User: The target is a DUF1659 domain-containing protein from Dialister sp. CAG:486, possibly just one domain of it, and the binder is a 73-residue minibinder.

Target: MAIQNKLVDMKLQIRVEDTSTGETKVKNLNFTRIKCAATNDELYAAANAIAALQSRPLSGIRTVATGDLADAG

Starting binder: EESLFSKSSSAESALAAFFLAYLMDGNPSPEDQKIFESIFDDDPSEFSKQLKKAFKEGEFDEEKKDEMKKKVR

Predicted starting complex, target first:
């Protein structure tokens, strides 16, 4: 019996340090409709490229995947 | 003068150039388009909306805006 996790959605969160208030805060930049087939290398490169377009330092990169569980058998 | 994709990561530099071009006119090069298509499951107009939202929520680099105006030189 193999329960399969079929990915149906992927979201990319780019976390940046925002110091505009005088204190360091982390803000999330959310990008939806990511290909589920996108590799971690591709997602990492995309996140860094987006982060490079703005002045706040990159704090972290997160993926949020949604999957449907189904019994293959 | 330094090549865009010889600095830190060629994929990251190419994606950054793609996203900047997209912010300005929405017609990136075919080569950069392939990189976008490998990662995003939607059309570029939806990504442009997400990118503009992220810049409005975060600090937009005024110096990057001036550099975008000079990109064709």
């Amino acid at each position: 019996m193999a329960i399969q996790n079929k990915l149906v959605d992927m979201k990319l969160q780019i976390r940046v340090e925002d110091t505009s208030t005088g204190e360091t805060k982390v803000k999330n930049l959310n990008f939806t409709r990511i290909k589920c087939a996108a590799t971690n290398d591709e997602l990492y490169a995309a996140a860094n490229a987006i982060a490079a377009l703005q002045s706040r330092p990159l704090s972290g990169i997160r993926t949020v995947a949604t999957g449907d569980l189904a019994d293959a058998g | 003068e330094e090549s865009l994709f010889s600095k830190s990561s060629s994929a990251e530099s190419a994606l950054a150039a793609f996203f900047l071009a997209y912010l300005m006119d929405g017609n990136p090069s075919p080569e950069d388009q392939k990189i976008f298509e490998s990662i995003f499951d939607d059309d570029p107009s939806e990504f442009s909306k997400q990118l503009k939202k992220a810049f409005k929520e975060g600090e937009f680099d005024e110096e990057k805006k001036d550099e975008m105006k000079k990109k064709v030189r």

What is the site like?

Expert: The target offers a largely hydrophobic helix face, including Ala45, Ala46, Ala49, Ile50 and Leu53, beside a strand carrying Leu29 and Phe31. Polar residues such as Arg33, Lys35, Glu42 and Arg56 border it. All structures here are computed rather than measured, and each change in binding reflects how a prediction model rates that variant's interface.

User: Each design mutates the running best, initially the starting binder. What does Ala54Glu do?

Expert: Predicted binding is about the same, so the starting binder stays. In helix 3, Ala54 rests against the target's Leu29. The longer glutamate also reaches Phe31, but that extra reach brings no evident benefit.

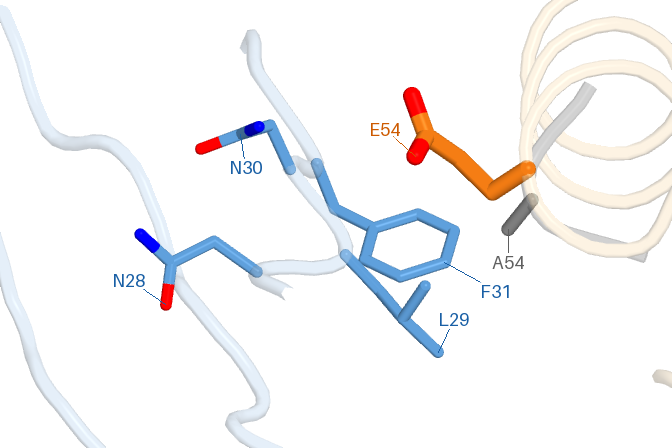
Ala54Glu near target Leu29, Asn30 and Phe31, with the old side chain gray, the new one orange and target residues blue. These views use one predicted model apiece and draw its polar contacts as dashes; the text goes by what most predictions agree on, which may be fewer bonds.

User: What about Ser38Glu?

Expert: It is predicted to bind more weakly and is dropped. Ser38, in helix 2, hydrogen-bonds to the target's Glu42. The variant has no reliable placement, but putting one negative charge beside another plausibly replaces that bond with repulsion.

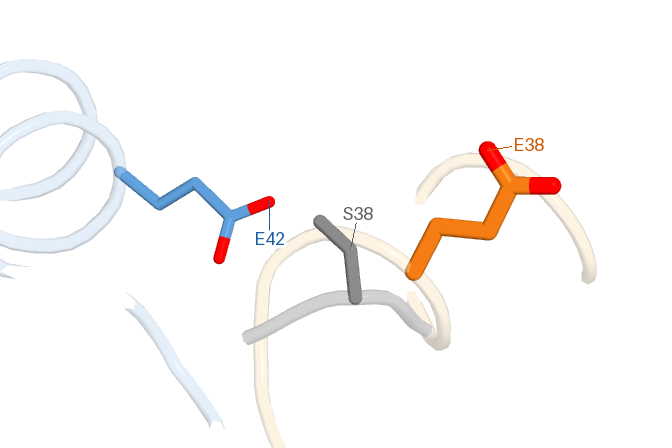
Ser38Glu, overlaid on the earlier pose, beside target Glu42.

User: And Ala54Lys?

Expert: This design is predicted to bind more tightly and becomes the running best. Lysine lies along the target's Leu29 and Phe31 and hydrogen-bonds to the Asn30 backbone. The binder's Glu59 and Phe60 also gain contacts on that strand. Since glutamate reaches Phe31 too, the amine may be what distinguishes lysine.

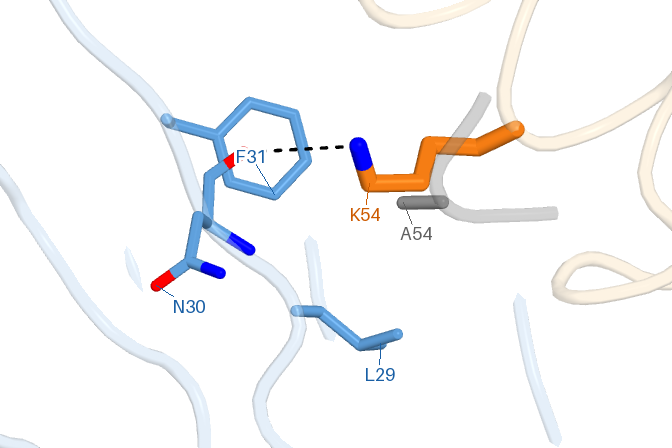
Ala54Lys with target Leu29, Asn30 and Phe31.

User: How does Leu4Val + Asp41Glu + Leu51Pro + Lys54His fare?

Expert: It is predicted to bind far more weakly, with no dependable pose, and is discarded. Leu4 has no steady contact, but Asp41 lies against the target's Arg33 and Lys35, and Leu51 and Lys54 cover Phe31. Proline could disrupt helix 3, though no single mutation can be blamed.

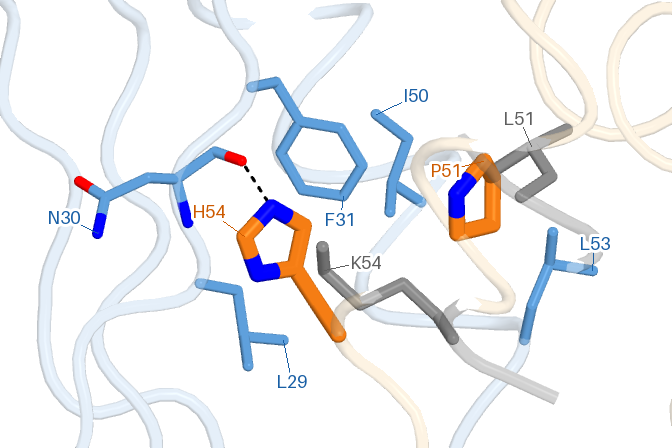
Lys54His and Leu51Pro near target Leu29, Asn30, Phe31, Ile50 and Leu53.

User: What happens with Met68Ala?

Expert: The model predicts weaker binding, so methionine stays. From helix 4 it covers the target's Ala52 and Leu53, whereas alanine only grazes Leu53. The binder's Ile39 and Phe40 also lose contact with target Ala46, suggesting that shortening this side chain unsettles the wider fit.

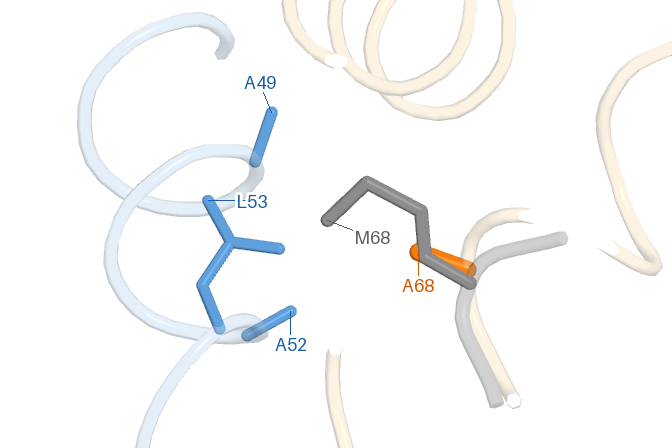
Met68Ala with target Ala49, Ala52 and Leu53.

User: And Phe47Tyr?

Expert: Tyrosine is predicted to bind more weakly and is not kept. Phe47, in helix 3, nestles against the target's Phe31 and Ile50. Tyrosine trades that packing for hydrogen bonds to the backbone of Thr32 and Arg33, apparently a poor exchange in this hydrophobic spot.

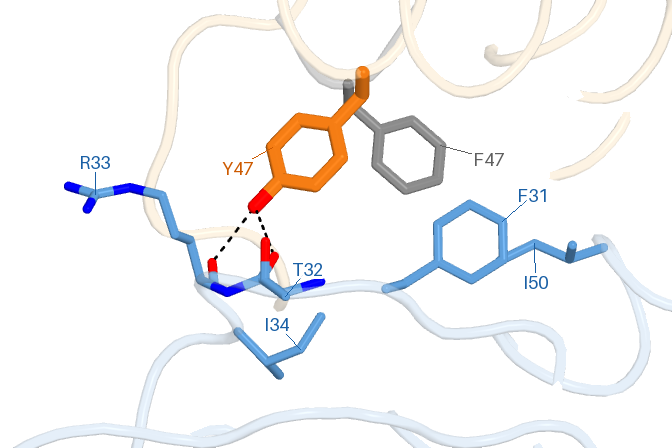
Phe47Tyr among target Phe31, Thr32, Arg33, Ile34 and Ile50.

User: What does Leu4Phe + Ser38Glu + Glu59Leu + Lys65Glu give?

Expert: It is predicted to bind much more weakly and is set aside, its pose uncertain. Ser38Glu is already unfavorable alone, and leucine cannot make the salt bridges that loop residue Glu59 forms with the target's Lys27 and Arg56. Leu4 and Lys65 have little contact to lose, but individual effects are unresolved.

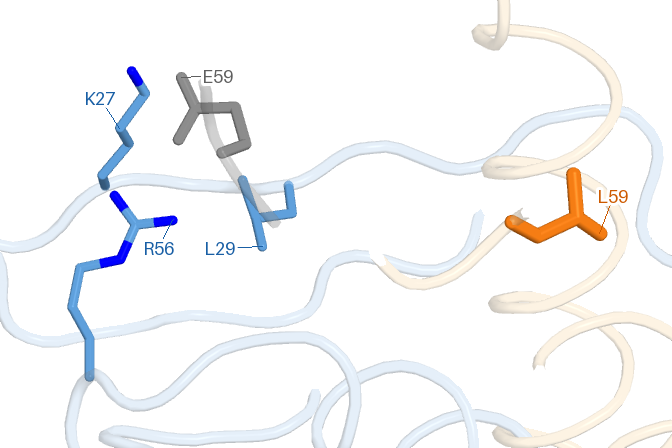
Glu59Leu, overlaid on the earlier pose, with target Lys27, Leu29 and Arg56.

User: What about Tyr22Ala?

Expert: Predicted binding is tighter, making this the running best. Neither side chain at this helix 1 position steadily touches the target. The binder's Lys54 and Phe55 even lose packing on target Leu29 and Leu53, respectively, so the contacts do not explain the gain.

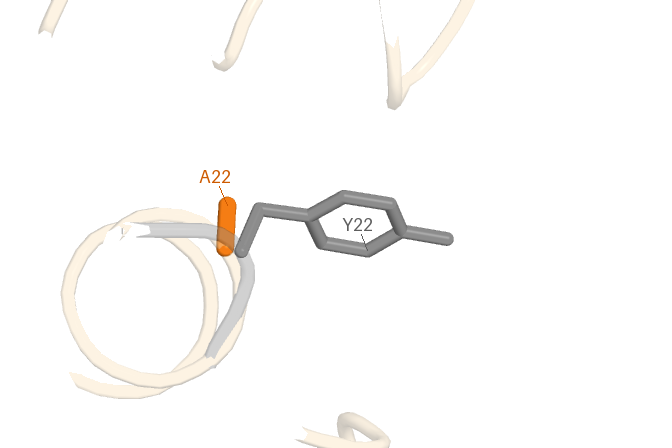
Tyr22Ala, with no target residue close enough to draw.

User: How about Leu15Gly + Ile39Met + Phe47Ile + Glu59Trp?

Expert: Far weaker binding is predicted, and none is kept. Leu15 and Ile39 normally meet the target's Ala46, Phe47 meets Phe31, and Glu59 pairs with Lys27 and Arg56. Without a trustworthy pose, lost packing, lost charge pairing and a glycine-loosened helix all remain possible causes.

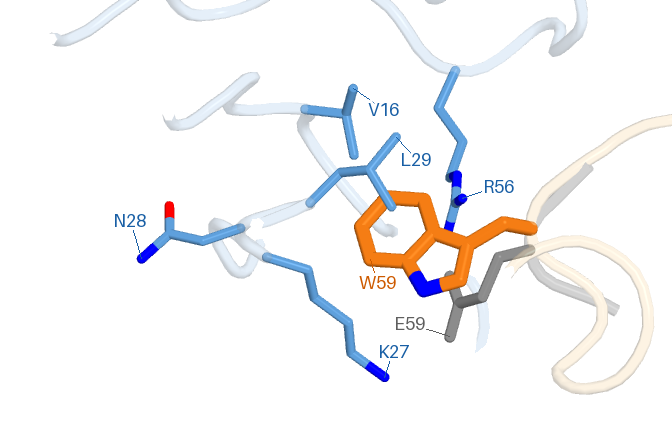
Glu59Trp near target Val16, Lys27, Asn28, Leu29 and Arg56.

User: And Leu15Arg + Phe40Leu + Asp61Tyr + Lys64Phe?

Expert: This set is predicted to bind far more weakly, has no settled pose and is rejected. Leu15 and Phe40 cover the target's Ala46, with Phe40 also on Ile34, while Asp61 and Lys64 engage Leu53 and Ser55. Arginine may suit the nonpolar helix face poorly, but its effect is not isolated.

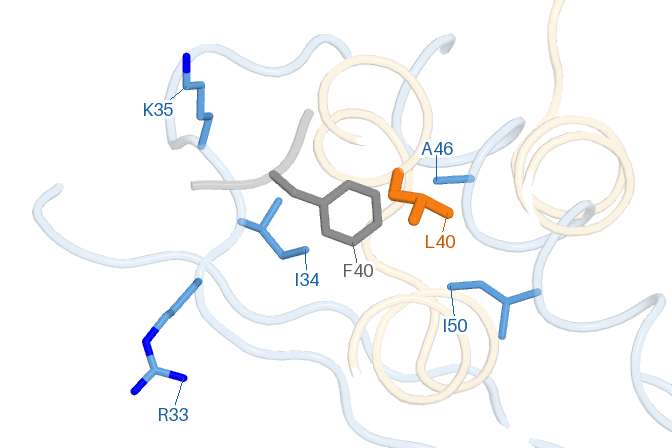
Phe40Leu, overlaid on the earlier pose, with target Arg33, Ile34, Lys35, Ala46 and Ile50.

User: What does Leu15Ala do alone?

Expert: It is predicted to bind more weakly, so leucine remains. Leu15 reaches from helix 1 to the target's Ala46, while alanine merely brushes Ala49. Despite some new contacts elsewhere, the target's small alanines probably need a larger partner to fill the space above them.

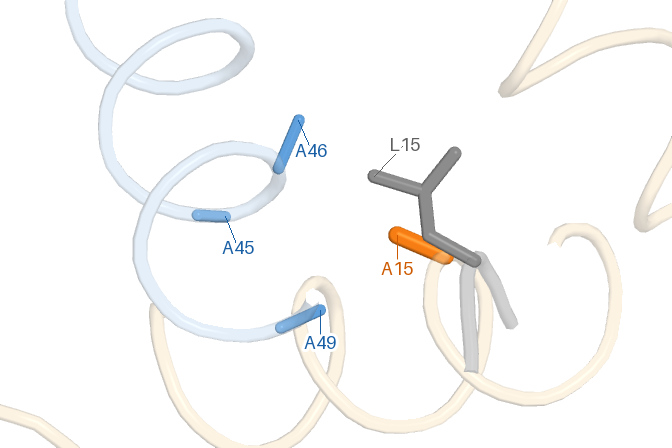
Leu15Ala facing target Ala45, Ala46 and Ala49.

User: What about Phe18Ile + Gly26Glu + Asp32Ala?

Expert: Together they are predicted to bind more tightly, and all enter the running best. None of these positions steadily contacts the target, before or after. The binder's Leu15 gains target Ala45, Phe47 regains Ile50 and Gln50 bonds to the Thr32 backbone, although Phe40 loses Ala46. The benefit looks indirect and cannot be assigned to one mutation.

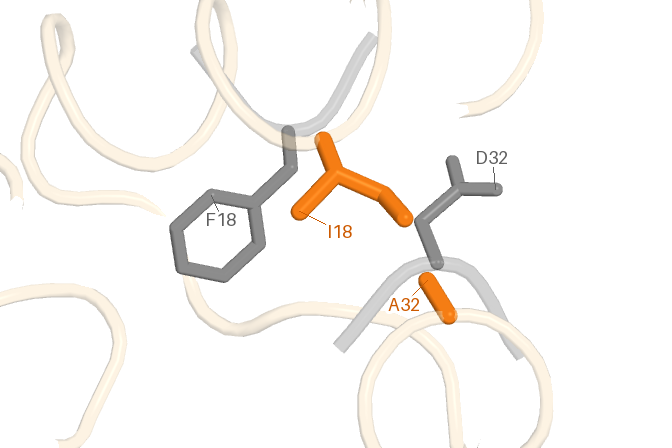
Phe18Ile and Asp32Ala, with no target residue close enough to draw.

User: How does Phe60Trp fare?

Expert: The prediction is that it binds more weakly, so it is dropped. Loop residue Phe60 touches the target's Phe31, Ile50, Leu53 and Gln54. Tryptophan keeps only Leu53, and the binder's Lys54, Phe55 and Glu59 lose contacts too. The larger ring may simply not fit.

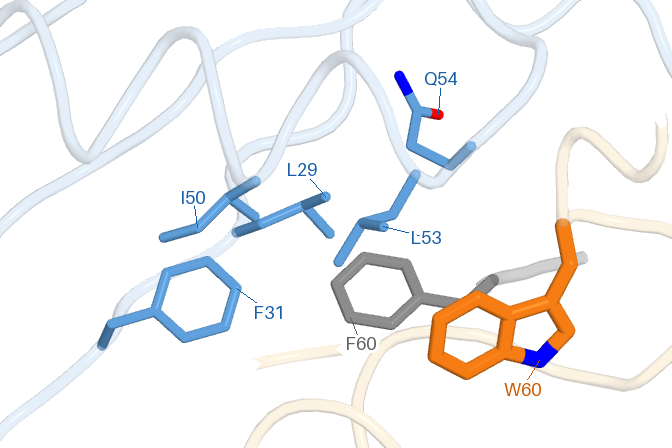
Phe60Trp with target Leu29, Phe31, Ile50, Leu53 and Gln54.

User: And Phe60Leu?

Expert: Predicted binding is essentially unchanged, and the running best stands. Leucine keeps the target's Leu53 and Gln54, while the binder's Leu51 takes over Phe31 and Ile50. That compensation may explain why a smaller side chain is tolerated.

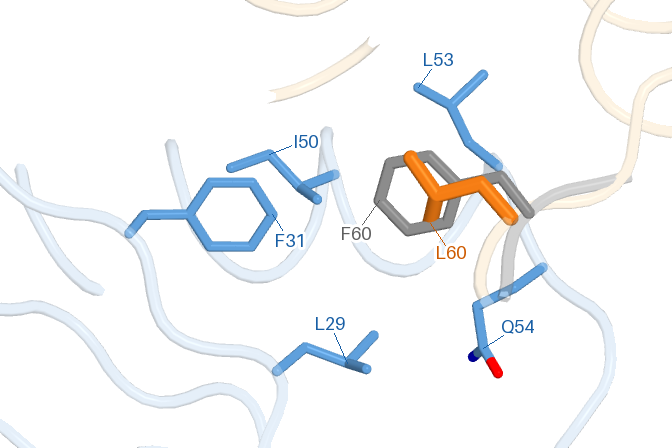
Phe60Leu with target Leu29, Phe31, Ile50, Leu53 and Gln54.

User: What does Ala11Val + Gln50Asp + Phe55Thr give?

Expert: It is predicted to bind much more weakly and is not adopted. Val11 packs more fully on the target's Ala45, but Asp50 loses glutamine's hydrogen bonds to Thr32 and scarcely reaches Phe31, while Thr55 loses Leu53. The shortened helix 3 side chains are plausible causes, though neither is tested alone.

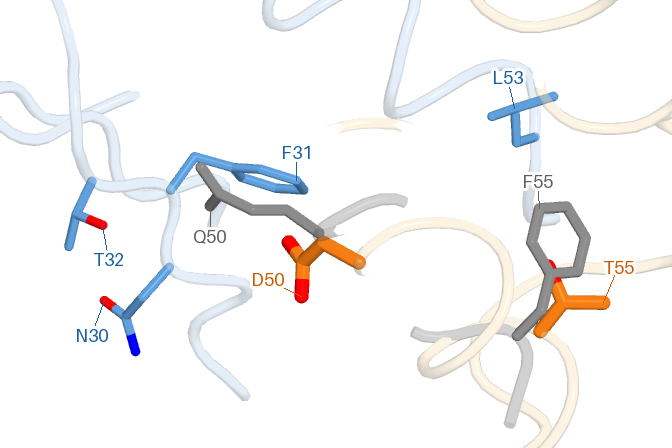
Gln50Asp and Phe55Thr near target Asn30, Phe31, Thr32 and Leu53.

User: What happens with Phe19Leu?

Expert: Leucine is predicted to bind more weakly, so Phe19 stays in helix 1. Both touch the target's Ala49 and Ile50, but the binder's Phe47 loses Ile50 while Leu51 gains Phe31. The contacts explain little; the broader ring may fill this space better.

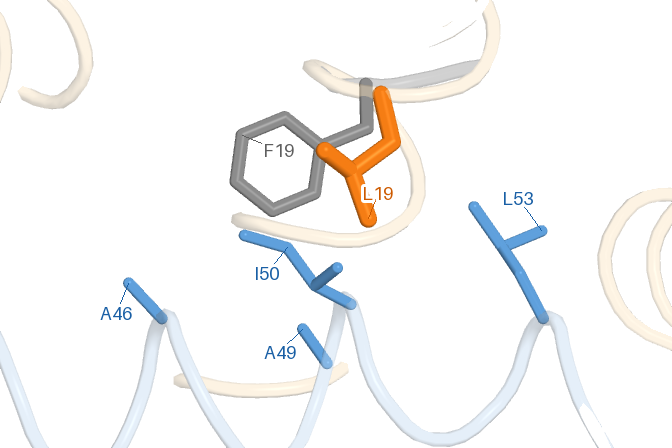
Phe19Leu facing target Ala46, Ala49, Ile50 and Leu53.

User: How about Glu12Asp + Leu15Ile + Lys54Glu + Lys64Arg?

Expert: Predicted binding is far weaker, and the set is discarded. Asp12 shifts from the target's Asn48 and Ala49 to Ala45, Ile15 adds Ala49, and Arg64 keeps Leu53 but loses Gln54 and Ser55. Glu54 retains the strand packing and Asn30 backbone bond, so those contacts alone do not ensure a favorable prediction. The cause remains unclear.

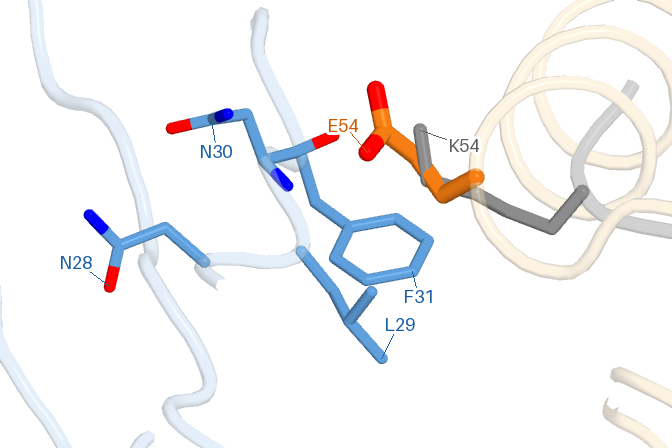
Lys54Glu with target Asn28, Leu29, Asn30 and Phe31.

User: And Ser29Pro + Phe60Leu + Asp61Ser + Lys69Leu?

Expert: This combination is predicted to bind more tightly and becomes the running best. Positions 29 and 69 make no steady target contact. Leu60 again leaves the target's Phe31 and Ile50 to Leu51, and Ser61 keeps a backbone bond to Leu53 but loses aspartate's bonds to Ser55. Phe60Leu is neutral alone, so the others probably contribute, perhaps with proline stiffening its loop.

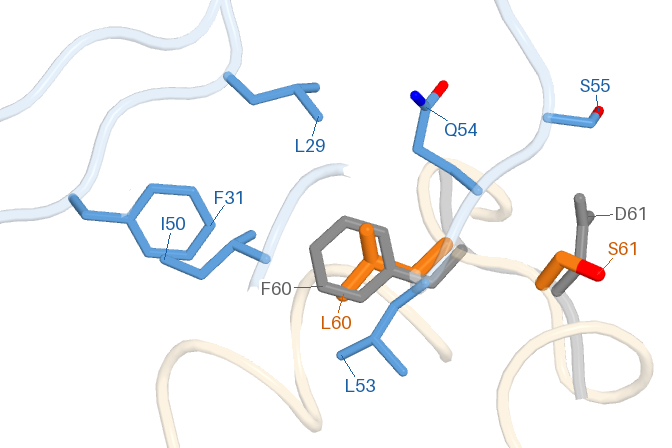
Phe60Leu and Asp61Ser near target Phe31, Ile50, Leu53, Gln54 and Ser55.

User: What does Lys64Arg do alone?

Expert: Binding is predicted to stay about level, so lysine remains in helix 4. Arginine keeps the target's Leu53 and Gln54 and trades Ser55 for a hydrogen bond to the Ala52 backbone. Either long, positive side chain seems acceptable.

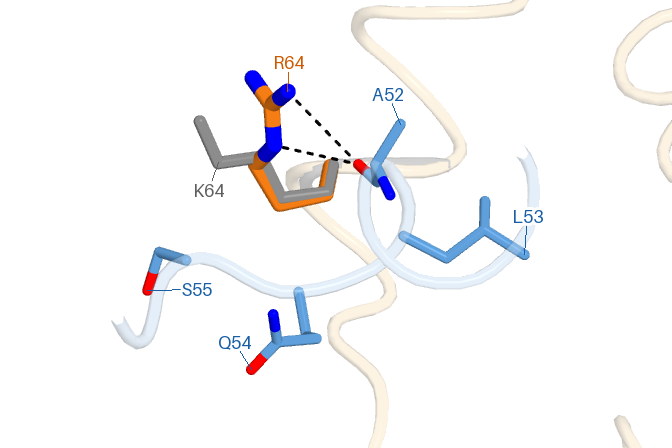
Lys64Arg with target Ala52, Leu53, Gln54 and Ser55.

User: Which design is best overall?

Expert: The one carrying Phe18Ile + Tyr22Ala + Gly26Glu + Ser29Pro + Asp32Ala + Ala54Lys + Phe60Leu + Asp61Ser + Lys69Leu. It has a confidently modelled interface and is predicted to bind far more tightly than the starting binder.

Final binder: EESLFSKSSSAESALAAIFLAALMDENPPPEAQKIFESIFDDDPSEFSKQLKKKFKEGELSEEKKDEMLKKVR

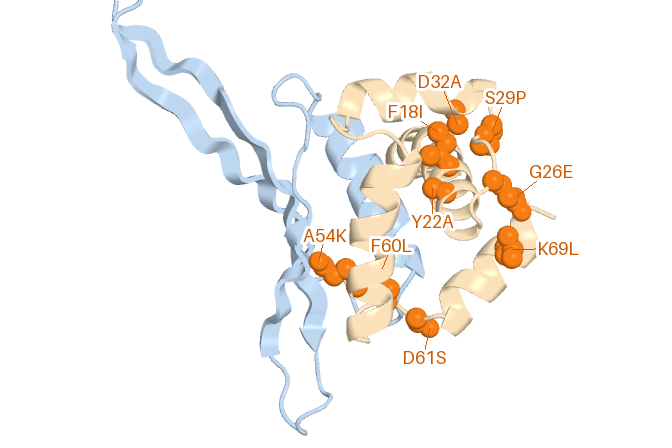
The final complex, with the target pale blue, the binder pale orange and side chains that differ from the start as orange spheres.

User: So what does this target want from a binder?

Expert: The predictions favor substantial hydrophobic side chains over the target's helix and Phe31: binder Leu15, Phe19, Phe47 and Met68, supported by Ile39, Phe40, Leu51 and Phe55. Position 60 accepts phenylalanine or leucine.

Around that core, they favor Ser38 facing target Glu42, Lys54 along the strand, and lysine or arginine at 64. The modelled interface also retains Gln50 bonding to target Thr32, Asp42 pairing with Arg33, Glu59 pairing with Lys27 and Arg56, and backbone bonds from Ile39 and Asp41 to Lys35 and Arg33, though these are not tested singly. Positions away from the interface are worth varying too.

The predictions argue against shrinking positions 15, 19 or 68, glutamate at 38, tyrosine at 47, tryptophan at 60, and changing several of the core contacts at once.